Client: The site on this bacterial ArsR family transcriptional regulator mixes greasy helix faces, closely spaced acids and lysines, and a strand with backbone groups to pair. How does a nanobody satisfy all three?

The target sequence is: MNDQCCQIFHALGDKTRLKILELLKEKEICVTDICTHFDMTQPSISHHLDILKRAGLVSSEKRGREVYYTFKKDILVECCGKQFSVFDLALKPK

The starting nanobody is: QVQLQESGGGLEQAGDSLRLSCAASGLTDSNYYIGWFRQAPGKEREFVAYISWRSGSTYYTNSVKGRFTISRDNAKNTVYLQMNSLKPEDTAVYYCARMRLEFEGGALFLRIYWGQGTQVTVSS

This is the structural model for those sequences.
Amino acid sequence: MNDQCCQIFHALGDKTRLKILELLKEKEICVTDICTHFDMTQPSISHHLDILKRAGLVSSEKRGREVYYTFKKDILVECCGKQFSVFDLALKPK
Amino acid sequence: QVQLQESGGGLEQAGDSLRLSCAASGLTDSNYYIGWFRQAPGKEREFVAYISWRSGSTYYTNSVKGRFTISRDNAKNTVYLQMNSLKPEDTAVYYCARMRLEFEGGALFLRIYWGQGTQVTVSS
Repeated sequence: MNDQCCQIFHALGDKTRLKILELLKEKEICVTDICTHFDMTQPSISHHLDILKRAGLVSSEKRGREVYYTFKKDILVECCGKQFSVFDLALKPK
Repeated sequence: QVQLQESGGGLEQAGDSLRLSCAASGLTDSNYYIGWFRQAPGKEREFVAYISWRSGSTYYTNSVKGRFTISRDNAKNTVYLQMNSLKPEDTAVYYCARMRLEFEGGALFLRIYWGQGTQVTVSS
């Protein structure tokens, strides 16, 4: 099993992290705006973002006073393509 | 109602080149990947190359890197696979595929639409 893929699937095993990725699916968003979608503290959201970043699923860039996050869809598609059947693949949180 | 039509397959000699085309219809946004998989006799379907429609980023499996080039024509919603320096082990049915990451009901899916495939045969 590929170590990067293991980290990816672990990172995707949480509803908060999947929602963060859903928010990021169309465009990059700063951490402040991400937090407005949750009833959670910013340190809690930042912890989830760090998990996603260590798995390679997001990247970040500081722009002025804000940190913007981008969903790295390509790494996920690559990982799924190496391990999938010829049909739809579902990834669900525990 | 995504539709994918492959063309350009055929019989070639080792060292020759071939260009596959995949015309896509029914696409309404840019949040998808179009690429190529191939299936040799008696083997599982394997990934070859893809292009992200939104970013233009490309990715290749190691065995074709440097020999195959994927590209697109945005005006025609068409993806091309230029296959240079063909080898007998490239012999396979080549399938165009459109892949999309979708969030539905709290889950993440990789949805794939397959073309019907085009045969590429490379003799030594």

Consultant: Every structure and binding effect here is computed, not measured. Numbering is sequential along each chain, with no antibody scheme. Edits are always to the binder, each made on the parent, the best design so far.

Client: Binder N31 in CDR1 hydrogen-bonds to target E26, and A107 in CDR3 rests against target K92. Is it true that N31→D + A107→G would leave binding unaffected?

Consultant: No, predicted binding rises, and this becomes the parent. D31 forms salt bridges with target K25 and K73, which plausibly outweigh repulsion from target E26. G107 only grazes the target, and binder L108 loses its packing against target L91. The charge pairing looks helpful, but neither edit is isolated.

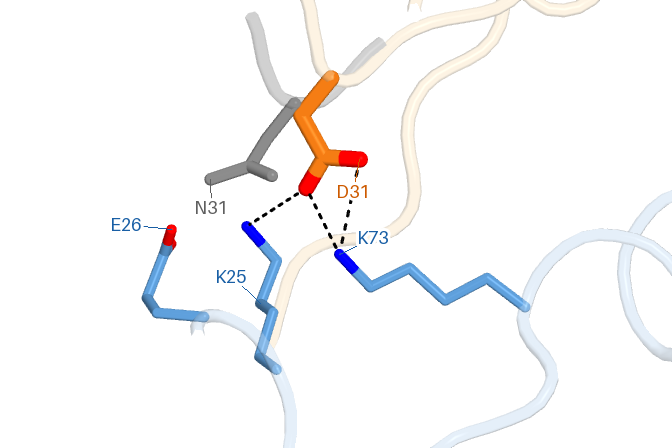
N31→D beside target K25, E26 and K73, with the old side chain gray, the new one orange and target residues blue. In every panel, a dashed line is a polar contact in that particular model; the text follows the consensus of the predictions, so the two can differ.

Client: In CDR3, L108 touches target L12 and L18 and pairs backbones with target L91, while F109 lies against target A90. What does L108→N + F109→W do to affinity?

Consultant: It sharply lowers predicted affinity, so the parent stays. No reliable bound arrangement emerges. Asparagine may be too polar for a leucine-lined patch, or tryptophan too bulky for its place.

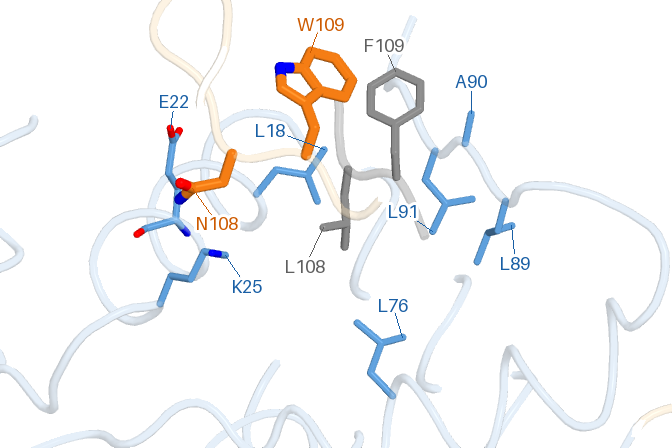
L108→N + F109→W laid onto the parent's pose, with target L18, L76, A90 and L91.

Client: Y50 in CDR2 contacts target V77 and hydrogen-bonds to the backbone of target E78. L101 in CDR3 sits against target K73, L76 and V77. Could Y50→I + L101→P weaken the interaction?

Consultant: Yes, it is predicted to weaken it greatly. I50 still reaches target V77 but loses the hydrogen bond, and P101 merely brushes that valine. Binder D31 also loses its bridge to target K25. Proline may both remove packing and distort the loop, and the contacts gained elsewhere apparently cannot compensate.

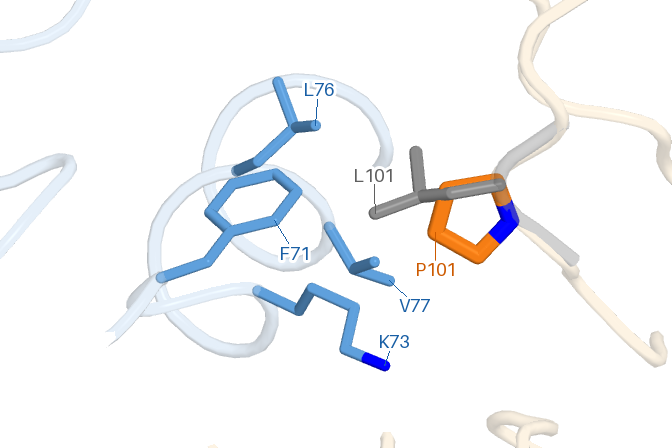
L101→P with target F71, K73, L76 and V77.

Client: In CDR2, R54 lies near the like charge of target K73, and S55 grazes target D74. How does R54→E + S55→G alter recognition?

Consultant: Modelled recognition worsens. Neither new residue holds a steady contact, so reversing the charge earns no salt bridge. Glutamate may be unwelcome near the target's acids, or glycine may loosen the loop.

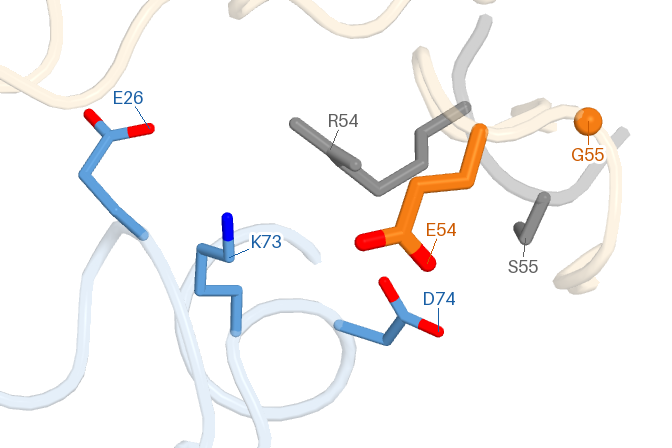
R54→E + S55→G with target E26, K73 and D74.

Client: Binder S55 skims target D74, while L110 in CDR3 touches target C80 and pairs backbones with target L89. Weaker or stronger: the binder with S55→F + L110→F?

Consultant: Much weaker, by prediction. The complex is too uncertain for contacts to explain why, though either ring could crowd its surroundings.

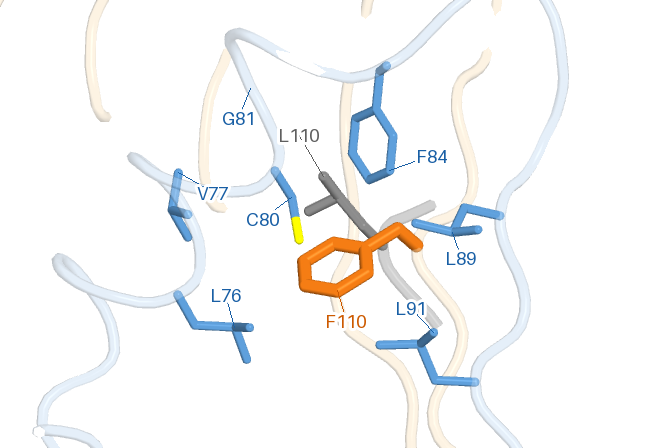
L110→F with target L76, V77, C80, F84 and L89.

Client: Binder L101 nestles against target K73, L76 and V77. Does L101→I favour binding or disfavour it?

Consultant: It favours predicted binding, and I101 joins the parent. Isoleucine touches the same target residues, while binder L108 trades target L12 for target L76. Branching nearer the backbone may improve the fit or steady CDR3, but the contacts alone don't settle it.

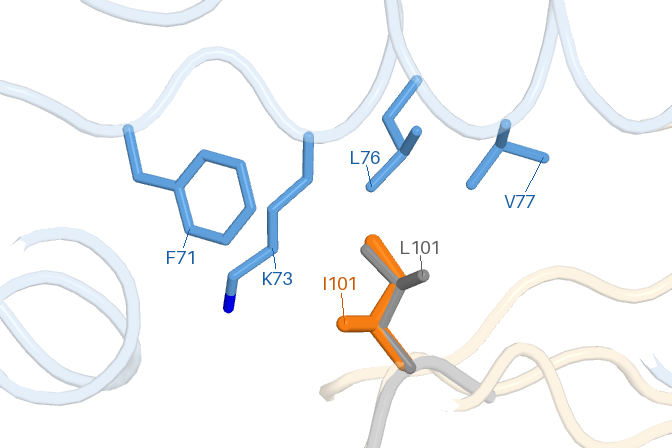
L101→I with target F71, K73, L76 and V77.

Client: Binder D31 bridges target K25 and K73, and F109 covers target A90. Is it true that D31→Y + F109→D would leave binding unaffected?

Consultant: No, computed binding drops steeply, with no dependable placement of the binder. Tyrosine cannot make those salt bridges, and aspartate puts a charge where a nonpolar contact was. Either could be responsible.

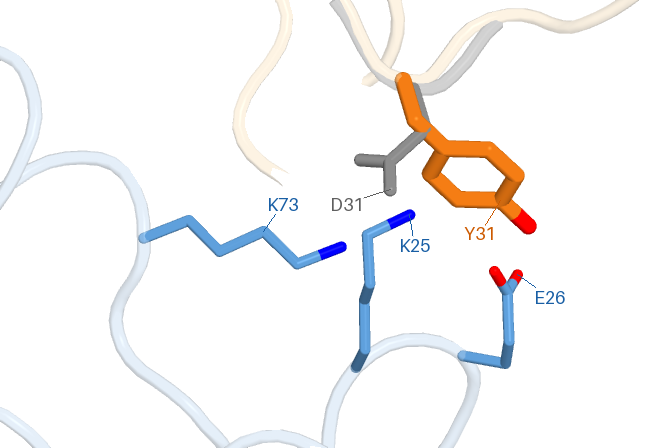
D31→Y laid onto the parent's pose, with target K25, E26 and K73.

Client: Binder S55 has only that glancing contact with target D74. What does S55→G alone do to affinity?

Consultant: It lowers expected affinity. G55 has no lasting contact, and binder D31 loses its bridge to target K25, despite new packing against target V86, D88 and L89. Added flexibility in CDR2 is a possible cause. This also means the earlier paired loss cannot be pinned on R54→E.

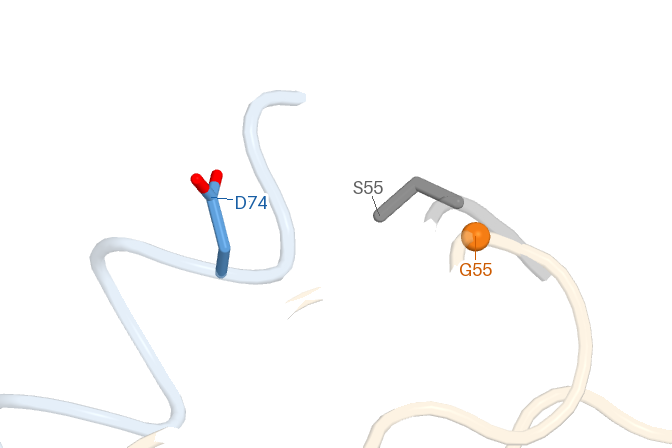
S55→G with target D74.

Client: Binder D31 pairs with the target's lysines, and I112 in CDR3 makes a backbone hydrogen bond to target D88. Could D31→H + I112→T weaken the interaction?

Consultant: Yes, the prediction is that it does. H31 touches and hydrogen-bonds to target E26, but the salt bridges disappear. T112 keeps the backbone bond, so the lost negative charge is the likelier cause.

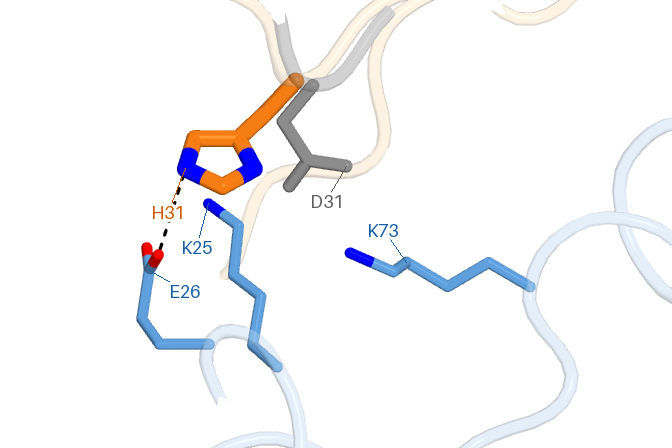
D31→H with target K25, E26 and K73.

Client: Y33 in CDR1 lies against target K73, D74 and V77, hydrogen-bonding to that aspartate's side chain and backbone. F103 in CDR3 sits among target L21, E22, K25 and F71. How does Y33→L + F103→Y alter recognition?

Consultant: Predicted recognition worsens greatly, leaving no trustworthy structure to inspect. Leucine cannot supply tyrosine's hydrogen bonds, and the hydroxyl added at binder position 103 may be hard to bury. Their shares of the loss are unknown.

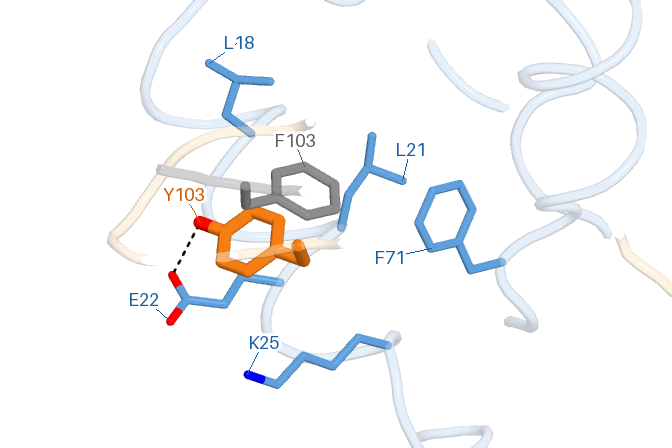
F103→Y with target L18, L21, E22, K25 and F71.

Client: Binder S55 brushes target D74, and G106 in CDR3 skims target L18, K92 and P93. Weaker or stronger with S55→A + G106→P?

Consultant: Far weaker in the predictions, and without a convincing bound pose. Glycine allows backbone angles that proline forbids, so CDR3 may lose its shape. Removing the serine hydroxyl could also matter.

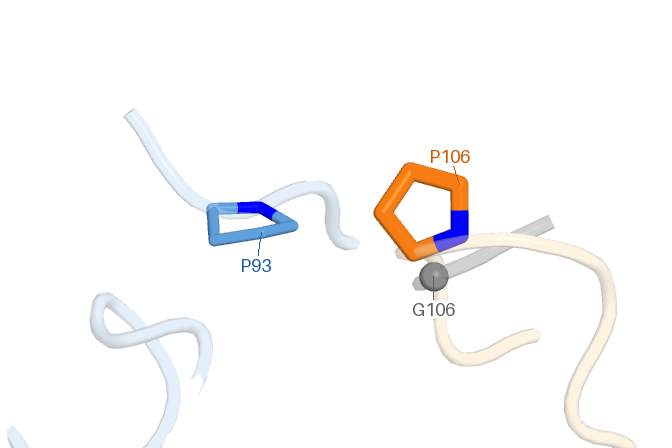
G106→P with target P93.

Client: In CDR2, S52 hardly reaches target D74, and Y59 leans on target E78. Does S52→N + Y59→S favour binding or disfavour it?

Consultant: It favours modelled binding, and both edits enter the parent. N52 hydrogen-bonds to target D74 and S59 to target E78, although binder Y50 loses its bond to that glutamate's backbone. Neutral hydrogen-bond donors seem to suit this acidic helix face, but the credit belongs to the pair.

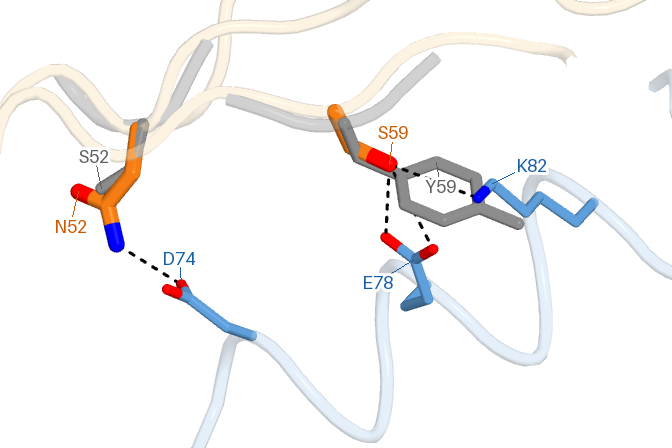
S52→N + Y59→S with target D74, E78 and K82.

Client: Binder L108 now touches target L18 and L76 and pairs backbones with target L91. Is it true that L108→F would leave binding unaffected?

Consultant: No, predicted binding drops. F108 keeps those interactions and adds packing against target C80 and L91, so the contacts don't explain the loss. The rigid ring may fit less comfortably than leucine.

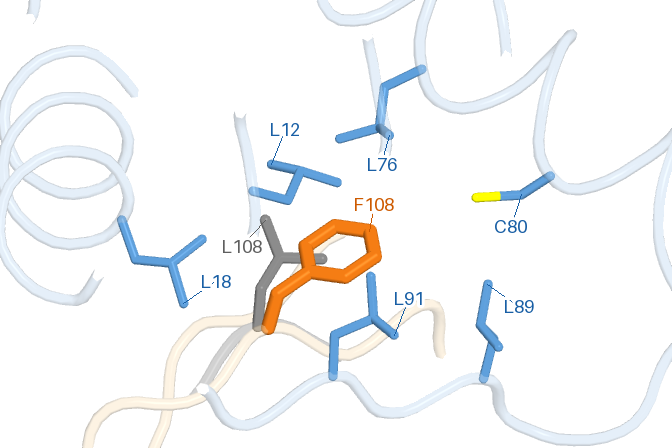
L108→F with target L18, L76, C80 and L91.

Client: Binder D31 bridges target K25 and K73, and S59 hydrogen-bonds to target E78. What does restoring the starting residues, D31→N + S59→Y, do to affinity?

Consultant: It lowers computed affinity. N31 hydrogen-bonds to target E26 and K73, and Y59 lies against target E78 and K82, hydrogen-bonding to the latter. Those gains probably fail to repay the loss of the salt bridges and of binder N52's bond to target D74.

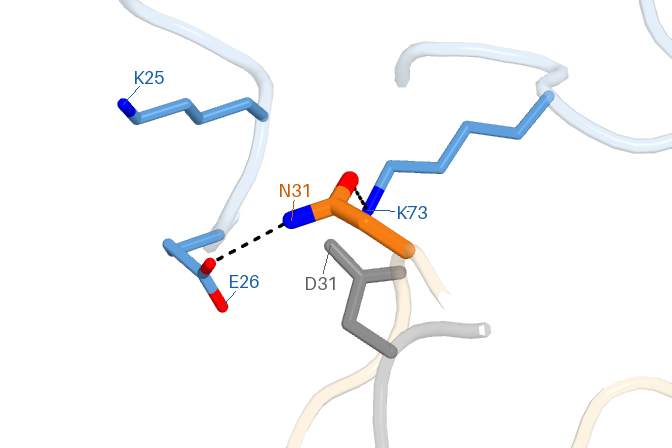
D31→N with target K25, E26 and K73.

Client: Binder G106 and G107 lightly touch target L18 and the target stretch from L91 to P93. Could G106→L + G107→N weaken the interaction?

Consultant: Yes, it is expected to. L106 reaches target K15, K19 and P93, and N107 meets target K92, yet the extra contact brings no net benefit. The loop may need glycine's freedom to turn.

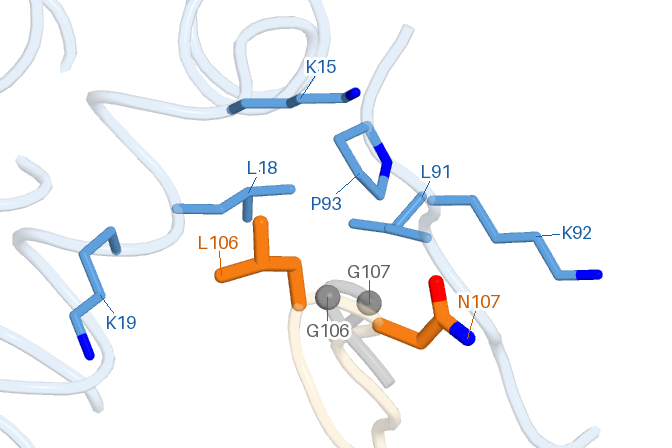
G106→L + G107→N with target K15, K19, K92 and P93.

Client: Binder S55 now has no stable contact, while L110 touches target C80 and pairs backbones with target L89. How does S55→H + L110→W alter recognition?

Consultant: Predicted recognition becomes much worse. H55 grazes target D74. W110 keeps leucine's interactions and adds packing against target V77 and L89, while binder I101 loses target F71. Crowding is plausible, since both aromatic replacements of L110 fare badly, but each comes with an edit to S55.

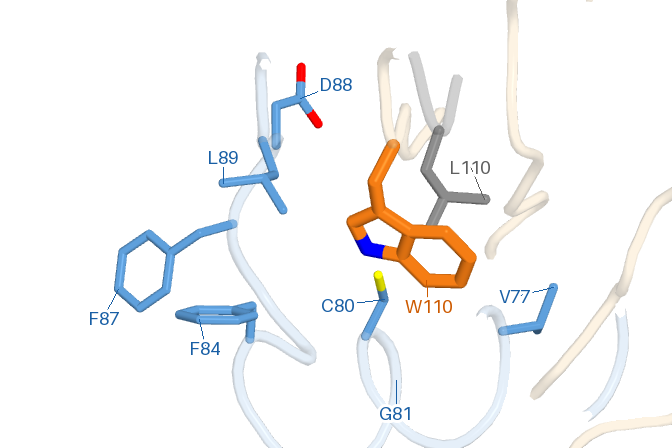
L110→W with target V77, C80, F84 and L89.

Client: Which design comes out best overall?

Consultant: The one carrying N31→D + S52→N + Y59→S + L101→I + A107→G. It is predicted to bind far better than the start, with a confidently modelled interface.

Its sequence is: QVQLQESGGGLEQAGDSLRLSCAASGLTDSDYYIGWFRQAPGKEREFVAYINWRSGSTSYTNSVKGRFTISRDNAKNTVYLQMNSLKPEDTAVYYCARMRIEFEGGGLFLRIYWGQGTQVTVSS

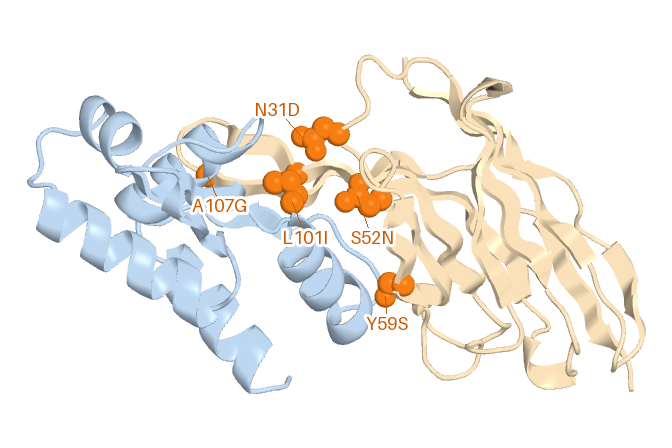
The whole final complex, with the target pale blue, the binder pale orange and side chains that differ from the start as orange spheres.

Client: So what does this target want from a binder?

Consultant: On the polar side, the predictions favour an acid at binder position 31, facing target K25 and K73, and hydrogen-bond donors at 33, 52 and 59, facing target D74 and E78.

In CDR3 they favour nonpolar side chains of the right shape: isoleucine at 101 against target L76 and V77, phenylalanines retained at 103 and 109, and leucines at 108 and 110, whose backbones pair with the target strand. Glycines at 106 and 107 appear to suit the turn, and serine at 55 is worth keeping despite its scant contact.

They disfavour designs that remove the charge at 31, put proline at 101 or 106, make 108 or 109 strongly polar, or enlarge 108 or 110 to a ring. Most of that rests on paired edits, since only L101→I, S55→G and L108→F stand alone. On this surface, touching more of the target does not by itself improve predicted binding.